A nanobody against a heavy-metal-associated domain protein

The starting design is a nanobody that meets a heavy-metal-associated domain-containing protein from Winogradskyella mainly through its CDR2 and CDR3 loops. All structures and binding outcomes described here are computational predictions, not experimental measurements.

Target sequence, possibly one domain of the protein: MSLISNKVVPGKEGQVFGTNAKLSKDLEKIRQKILTVPGVNHVTINEHVFPRELKVCTDCLVELKAIEDVVIPLGFHVVPKEAFDF

Starting nanobody: QVQLQESGGGLVQPGGSLRLSCTASESIDSFDVVGWYRQISGKERELVARIYTDDGDTDYSDSVKGRFTITRDNTKNTVYLQMNSLKRGDTAVYYCNAFLIRPGTALTIWGQGTQVTVSS

A model of the two together, with the target as the first chain:
């Protein structure tokens, strides 16, 4: 379980987010921004799926909103993969 | 409640053409992506084409590249799939799909499907 009460749970599994960003350059900007959130230690990109994904690993409980909010100024959004209904 | 309405399916001979329409109950620009999927009998639903609303870029499955074209008309809240050089293997139910990500939410909307049959 990667989420509890709107927080990312620390651990090696990480939390997968989907994004409406498509281009590698935009995904890299998003990755770098998420890395600035206190507690985030690792972010990986999967650009071979639709929607594109970022996996976020943390050292501690990190507010989901803190991750989502740092992305907004870039003109994109991220949401937990569990929010999708494909 | 956002709704998608497909139209334009039917029976066509191999080599023929058909245009599908997908009309949304709100502006196409309110979504991140609008597209077409199909389900060939006995198979999983698969991508046909999608259009990204921000820049108009498109993706096509390899099986339809060069034959199918996705376009949009924002004044009619409509996305089209022009299908040329149809083959019997294109027989399927075609579904419109819209996709949107916003803070705290993801929305995936499917239409009801329209049958396309390619047969002599």
């Amino acid at each position: 379980m990667s989420l509890i009460s709107n927080k990312v749970v620390p651990g090696k599994e990480g939390q997968v987010f989907g994004t409406n960003a498509k281009l590698s350059k935009d995904l890299e900007k998003i990755r770098q921004k998420i890395l600035t959130v206190p507690g985030v230690n690792h972010v990986t990109i999967n650009e071979h799926v639709f929607p594109r994904e970022l996996k976020v690993c943390t050292d501690c409980l990190v507010e989901l909103k803190a991750i989502e909010d740092v992305v907004i100024p870039l003109g994109f959004h991220v949401v937990p993969k569990e929010a999708f209904d494909f | 409640q956002v709704q998608l309405q497909e139209s334009g399916g039917g029976l066509v001979q191999p080599g023929g053409s058909l245009r599908l329409s997908c009309t949304a109950s709100e502006s196409i620009d309110s979504f991140d992506v609008v597209g077409w999927y199909r389900q060939i009998s006995g198979k999983e639903r698969e991508l046909v084409a999608r259009i990204y609303t921000d820049d108009g870029d498109t993706d096509y499955s390899d099986s339809v590249k060069g034959r199918f074209t996705i376009t949009r008309d924002n004044t009619k809240n409509t996305v089209y799939l022009q299908m040329n050089s149809l083959k019997r293997g294109d027989t399927a139910v075609y579904y419109c799909n819209a996709f949107l990500i916003r803070p705290g939410t993801a929305l995936t909307i499917w239409g009801q499907g329209t049958q396309v049959t390619v047969s002599s």

Numbering runs sequentially along each chain, without an antibody scheme. Binder V33, R50, Y52 and F99 gather around target F50, while binder D32 hydrogen-bonds to target N20 and binder D57 forms a salt bridge with target K22. In CDR3, I101 lies across the target's strands, P103 touches its I72 and H77, and A106 and T108 follow its tail from A83 to F86. Each variant is compared with the parent sequence, the best design up to that point.

What follows from swapping D to Q at position 57 and G to L at position 104? The variant is expected to be a weaker binder. Q57 still rests against target K22 but cannot form a salt bridge. L104 reaches target L64 and E68, while binder P103 loses target I72, so the added bulk may shift CDR3.

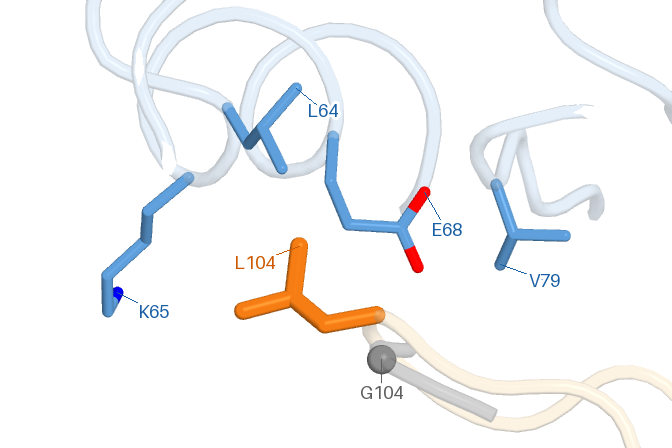
G to L at position 104 beside target L64, K65, E68 and V79, with the old side chain gray, the new one orange and target residues blue. These views use one predicted model apiece and draw its polar contacts as dashes; only those that persist from model to model count as bonds in the text.

How does the binder take F to M at position 99, R to Y at position 102 and T to A at position 108? The set is predicted to be severely damaging, and no reliable complex emerges. In the parent sequence F99 touches target F50, P51, F84 and F86, and T108 the tail, so losing a ring and shortening a side chain may loosen that hydrophobic cluster.

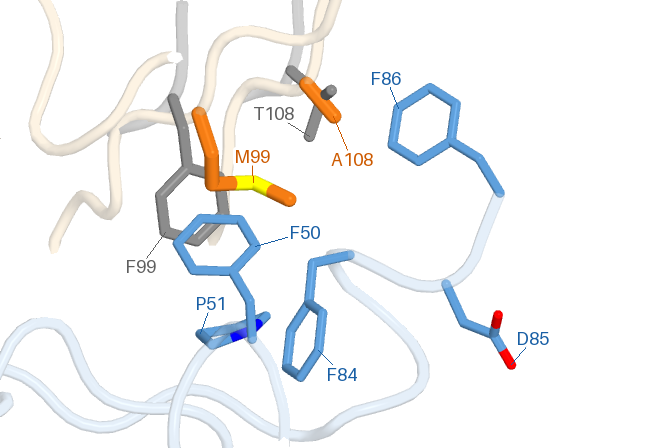
F to M at position 99 and T to A at position 108, with target F50, P51, F84, D85 and F86.

What about I to M at position 101, P to Y at position 103 and T to N at position 108? Together they are predicted to be advantageous, and the variant becomes the parent sequence. Flexible M101 adds target G18 and P51, though it leaves F84. Y103 lies on the target helix at E68 and I72, hydrogen-bonding to D69 and, through a backbone bond, H77. N108 hydrogen-bonds to the backbone of target D85. Any of these gains could contribute.

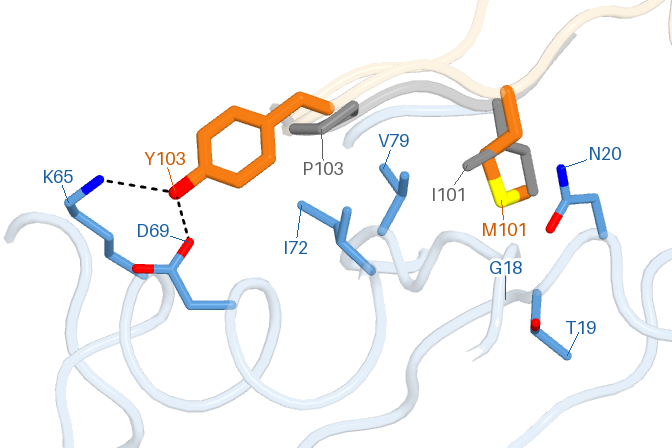
I to M at position 101 and P to Y at position 103, with target G18, T19, N20, K65, D69, I72 and V79.

Does it matter if D goes to S at position 29 and T to S at position 105? The variant ranks higher, and both swaps are kept. Position 29 in CDR1 has no lasting target contact either way, position 105 only grazes target V79, and binder Y103 loses target E68. The contacts do not explain the gain.

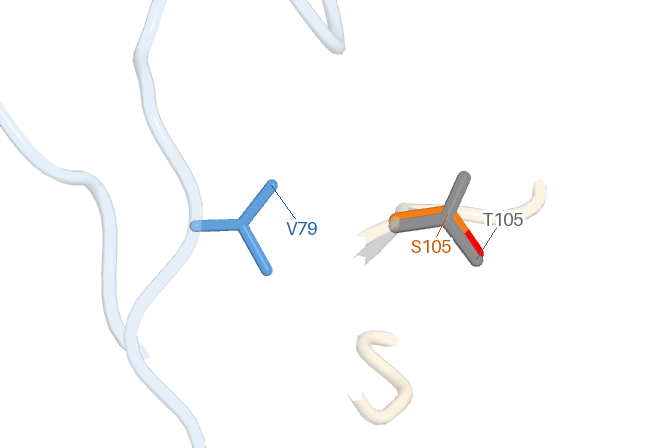
T to S at position 105, with target V79.

What comes of Y to A at position 52 and Y to R at position 103? The pair is expected to hurt. A52 gives up the ring that lay against target K22 and F50. R103 forms a salt bridge with target D69 but also brings its positive charge near target K65, which may offset the benefit.

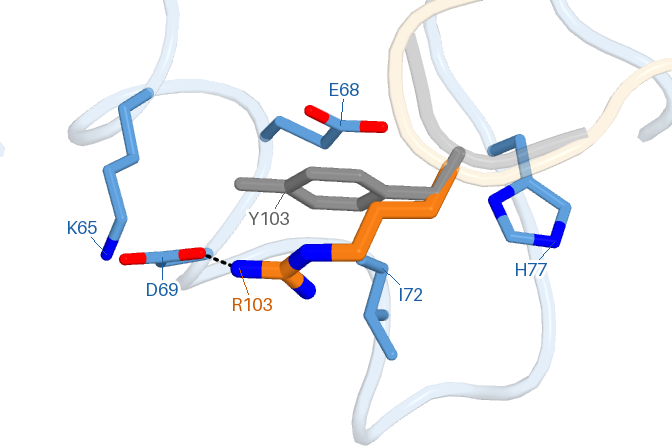
Y to R at position 103, with target K65, E68, D69, I72 and H77.

How do D to Y at position 57, R to S at position 102 and L to R at position 107 fare? The variant is expected to be a stronger binder and becomes the parent sequence. Y57 lies against target K22, and binder D54 takes up a salt bridge to that lysine. S102 and R107 only brush the target. Binder Y103 regains target E68 and binder A106 pairs its backbone with target D85, though binder F99 leaves target F86. The benefit may be partly indirect.

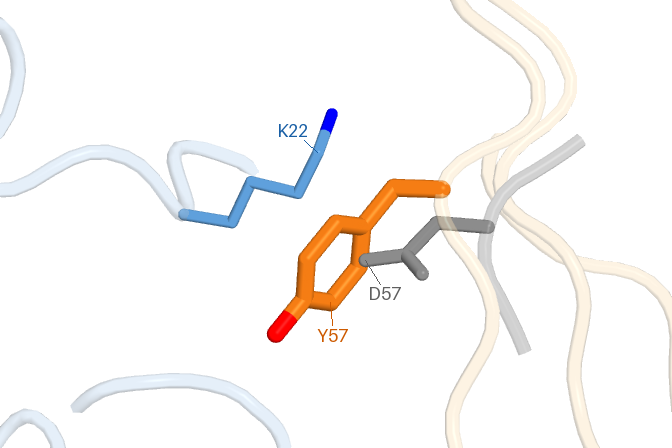
D to Y at position 57, with target K22.

What is the effect of R to G at position 50 and S to T at position 102? The variant ranks lower. Glycine removes the long side chain that rested on target F50, while T102 stays marginal. Binder L47 now meets target F50 and binder D59 pairs with target R52, but binder A106 and N108 lose their backbone pairing with target D85, suggesting a shifted fit.

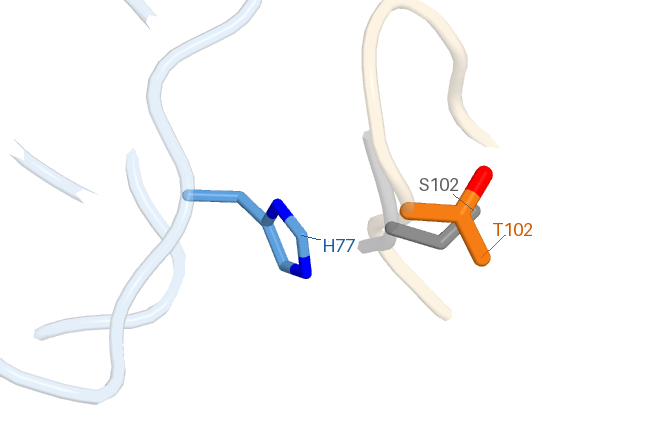
S to T at position 102, with target H77.

What happens with R to E at position 50, Y to E at position 52 and Y to H at position 103? These swaps are expected to hurt badly, and the model finds no convincing placement. Two carboxylates probably make poor neighbours for the nonpolar ring of target F50, and the shorter histidine may not reach target D69.

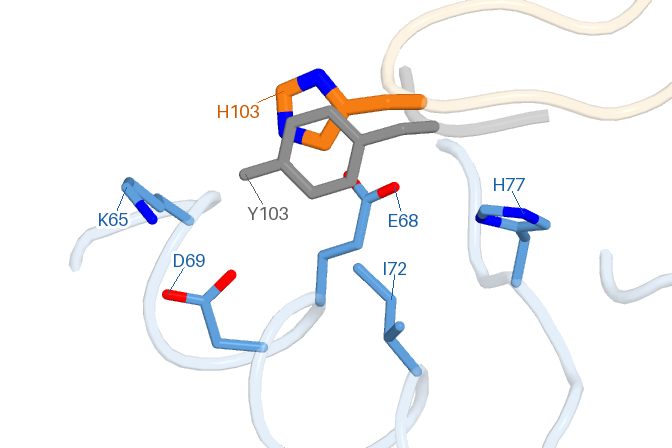
Y to H at position 103, with target K65, E68, D69, I72 and H77.

Where do Y to V at position 57, Y to A at position 103 and R to M at position 107 leave the design? It is expected to be a weaker binder. V57 still touches target K22, and M107 makes no stable contact. A103 has only a backbone hydrogen bond to target H77, giving up the helix, and backbone pairing with target D85 also goes. New contacts with target F86 apparently do not compensate.

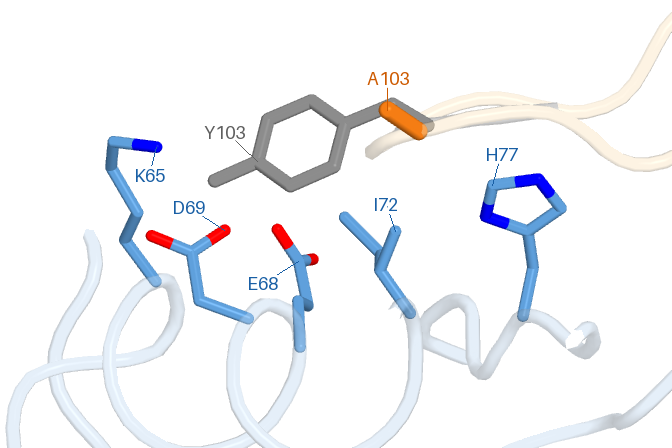
Y to A at position 103, with target K65, E68, D69, I72 and H77.

What do R to Y at position 50, M to S at position 101 and A to N at position 106 do? The combination is predicted to be highly damaging, with no trustworthy binding arrangement. Serine is probably too small and polar to cover the target strands as M101 does, though the bulky new residues beside target F50 and F84 could also interfere.

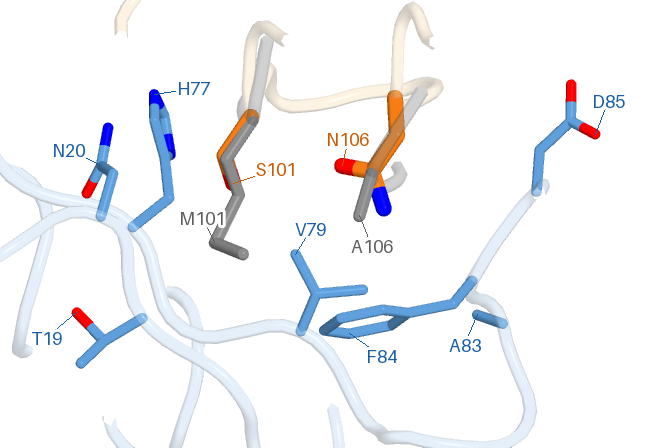
M to S at position 101 and A to N at position 106, overlaid on the parent's pose with target T19, N20, H77, V79, A83, F84 and D85.

How does the design respond to Y to S at position 57 and S to G at position 102? It ranks lower. S57 trades ring packing on target K22 for a hydrogen bond, perhaps a poor exchange at an exposed lysine. G102 still only grazes the target but may loosen CDR3, where Y103 loses target E68.

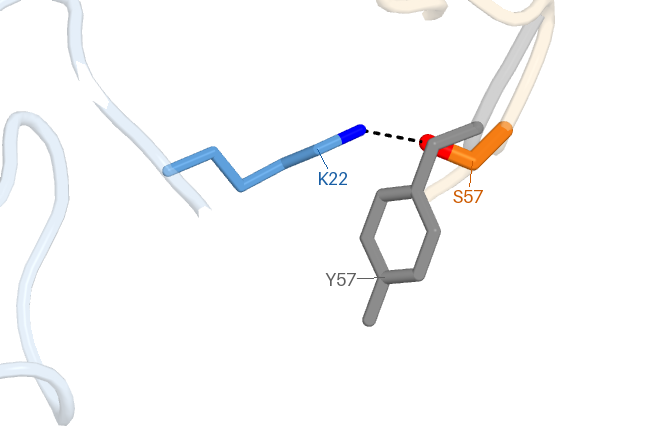
Y to S at position 57, with target K22.

What results from D to P at position 32, Y to W at position 57 and N to T at position 108? The variant is expected to be a much weaker binder. P32 loses the hydrogen bond to target N20, and T108 keeps target F86 but loses its bonds to D85. W57 still covers target K22, while binder Y52 leaves target F50. Losing polar anchors at separate sites is a plausible cause.

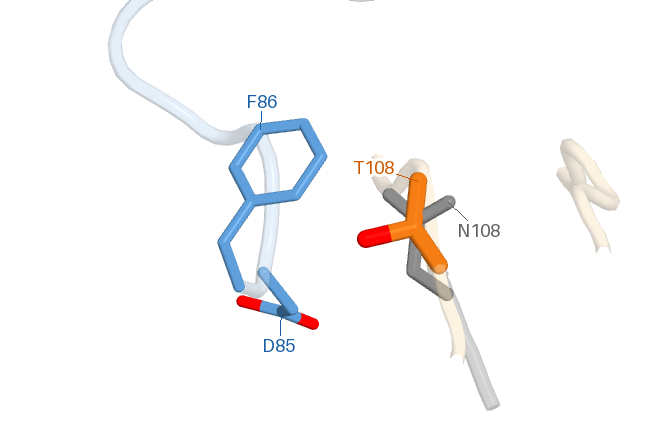
N to T at position 108, with target D85 and F86.

And D to I at position 32 with D to G at position 55? The variant ranks far lower. I32 touches target N20 and F50, but its side chain cannot hydrogen-bond. G55 drops a salt bridge to target K22, and binder D54 loses its own as well. Extra nonpolar contact seems not to replace these polar links.

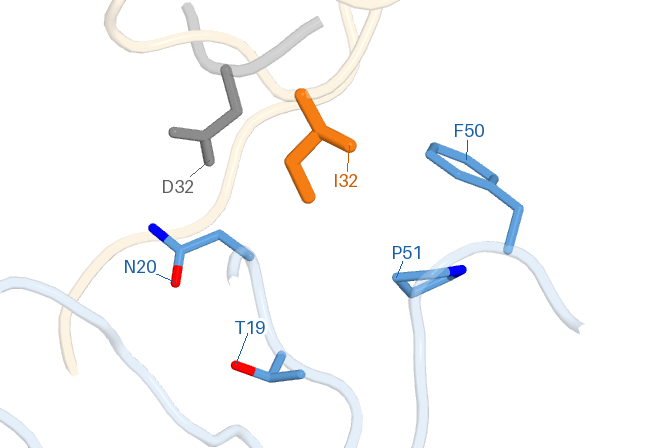
D to I at position 32, with target T19, N20, F50 and P51.

What of D to N at position 32, M to S at position 101 and A to I at position 106? The swaps are expected to hurt greatly, leaving no dependable pose. N32 could in principle still bond to target N20. Serine at 101 again probably leaves the strands uncovered, and branched I106 may crowd target F84, but no swap is isolated.

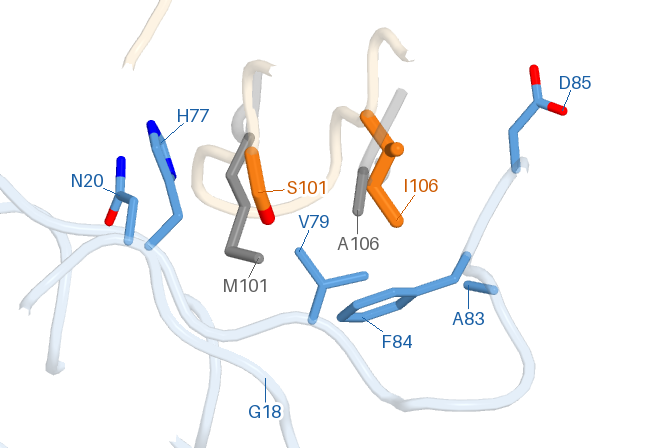
M to S at position 101 and A to I at position 106, overlaid on the parent's pose with target G18, N20, H77, V79, A83, F84 and D85.

How do D to S at position 54, Y to S at position 57 and M to I at position 101 compare? They are predicted to be damaging. Target K22 loses a salt bridge and a covering ring, gaining a hydrogen bond from S57. I101 adds a backbone hydrogen bond to target N20 but misses G18 and F84, which methionine reaches in the parent sequence. Backbone pairing with target D85 also disappears.

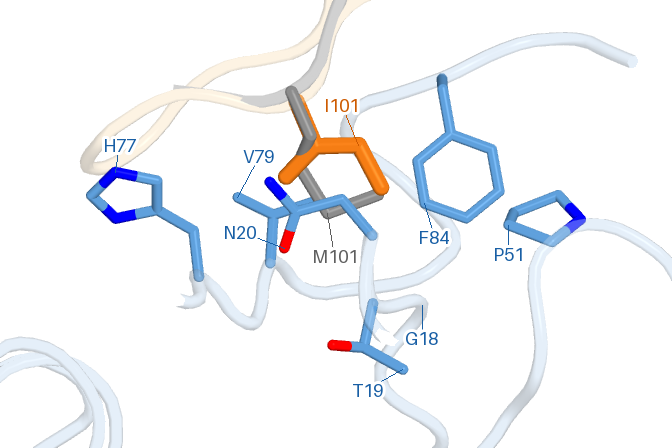
M to I at position 101, with target G18, T19, N20, P51, H77, V79 and F84.

What follows from Y to F at position 103, G to I at position 104 and R to G at position 107? The variant ranks much lower. Without the hydroxyl, F103 loses the hydrogen bond to target D69, and it also leaves I72, keeping only E68. Neither I104 nor G107 holds a contact, and replacing glycine with a branched residue may strain the loop.

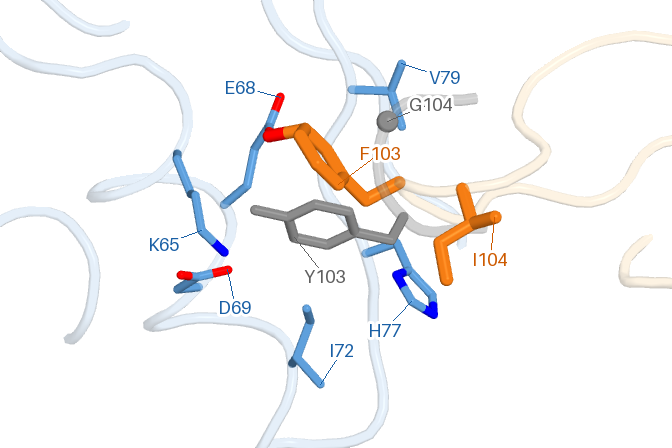
Y to F at position 103 and G to I at position 104, with target K65, E68, D69, I72, H77 and V79.

How does the binder take D to L at position 54 and F to L at position 99? The pair is predicted to be strongly damaging. L54 cannot form the salt bridge with target K22. L99 keeps target F50 but loses P51, and nearby binder M101 leaves target H77, suggesting that the ring helps seat CDR3.

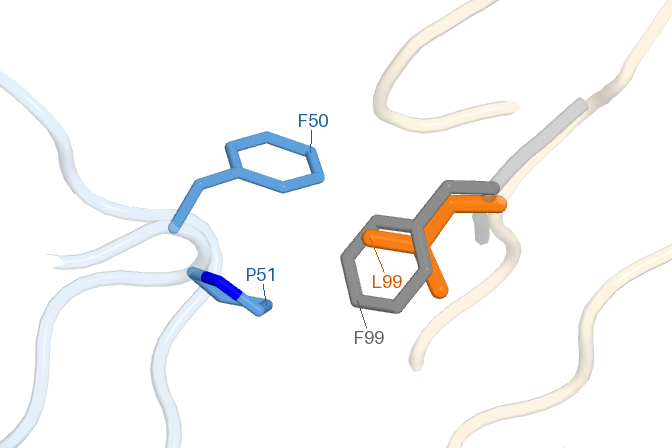
F to L at position 99, with target F50 and P51.

What happens with M to I at position 101, S to G at position 102 and Y to R at position 103? The variant is expected to be a far weaker binder. I101 again misses target G18 and F84, G102 stays marginal, and R103 only skims target D69, I72 and H77. Backbone pairing with target D85 is lost too, so CDR3 appears to loosen along its length.

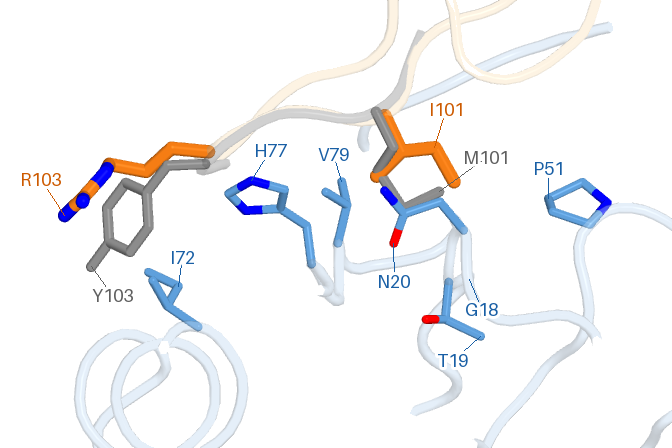
M to I at position 101 and Y to R at position 103, with target G18, T19, N20, P51, I72, H77 and V79.

The best design overall carries S29, Y57, M101, S102, Y103, S105, R107 and N108. It ranks far higher than the start, with a confidently predicted interface.

Final nanobody: QVQLQESGGGLVQPGGSLRLSCTASESISSFDVVGWYRQISGKERELVARIYTDDGYTDYSDSVKGRFTITRDNTKNTVYLQMNSLKRGDTAVYYCNAFLMSYGSARNIWGQGTQVTVSS

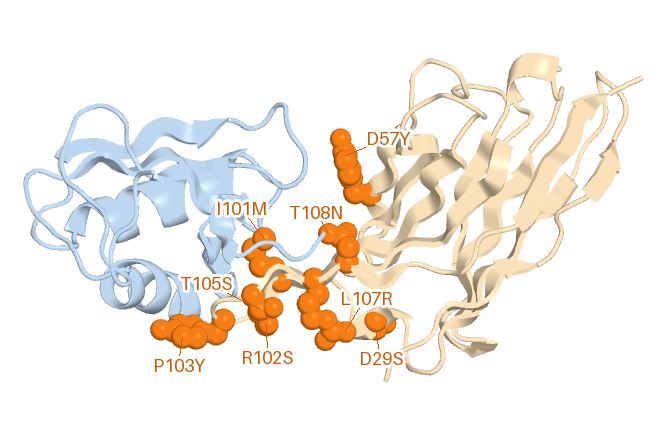
The final complex, with the target pale blue, the binder pale orange and side chains that differ from the start as orange spheres.

The predictions favor a long, flexible hydrophobic side chain at binder position 101 to span the target's strands, and tyrosine at 103 to lie on its helix and hydrogen-bond to D69. They favor binder V33, R50, Y52 and F99 around target F50, and the acids D54 and D55 with the ring of Y57 around target K22. Binder D32 supplies the hydrogen bond to target N20, while small A106 and polar N108 hold the backbone of target D85.

Because the swaps come in groups, each preference is an inference. With that limit, the predictions argue against serine at binder position 101, arginine or loss of the hydroxyl at 103, bulk at 104 or 106, shrinking or acidifying the side chains around target F50, and removing the acids at binder positions 32, 54 and 55.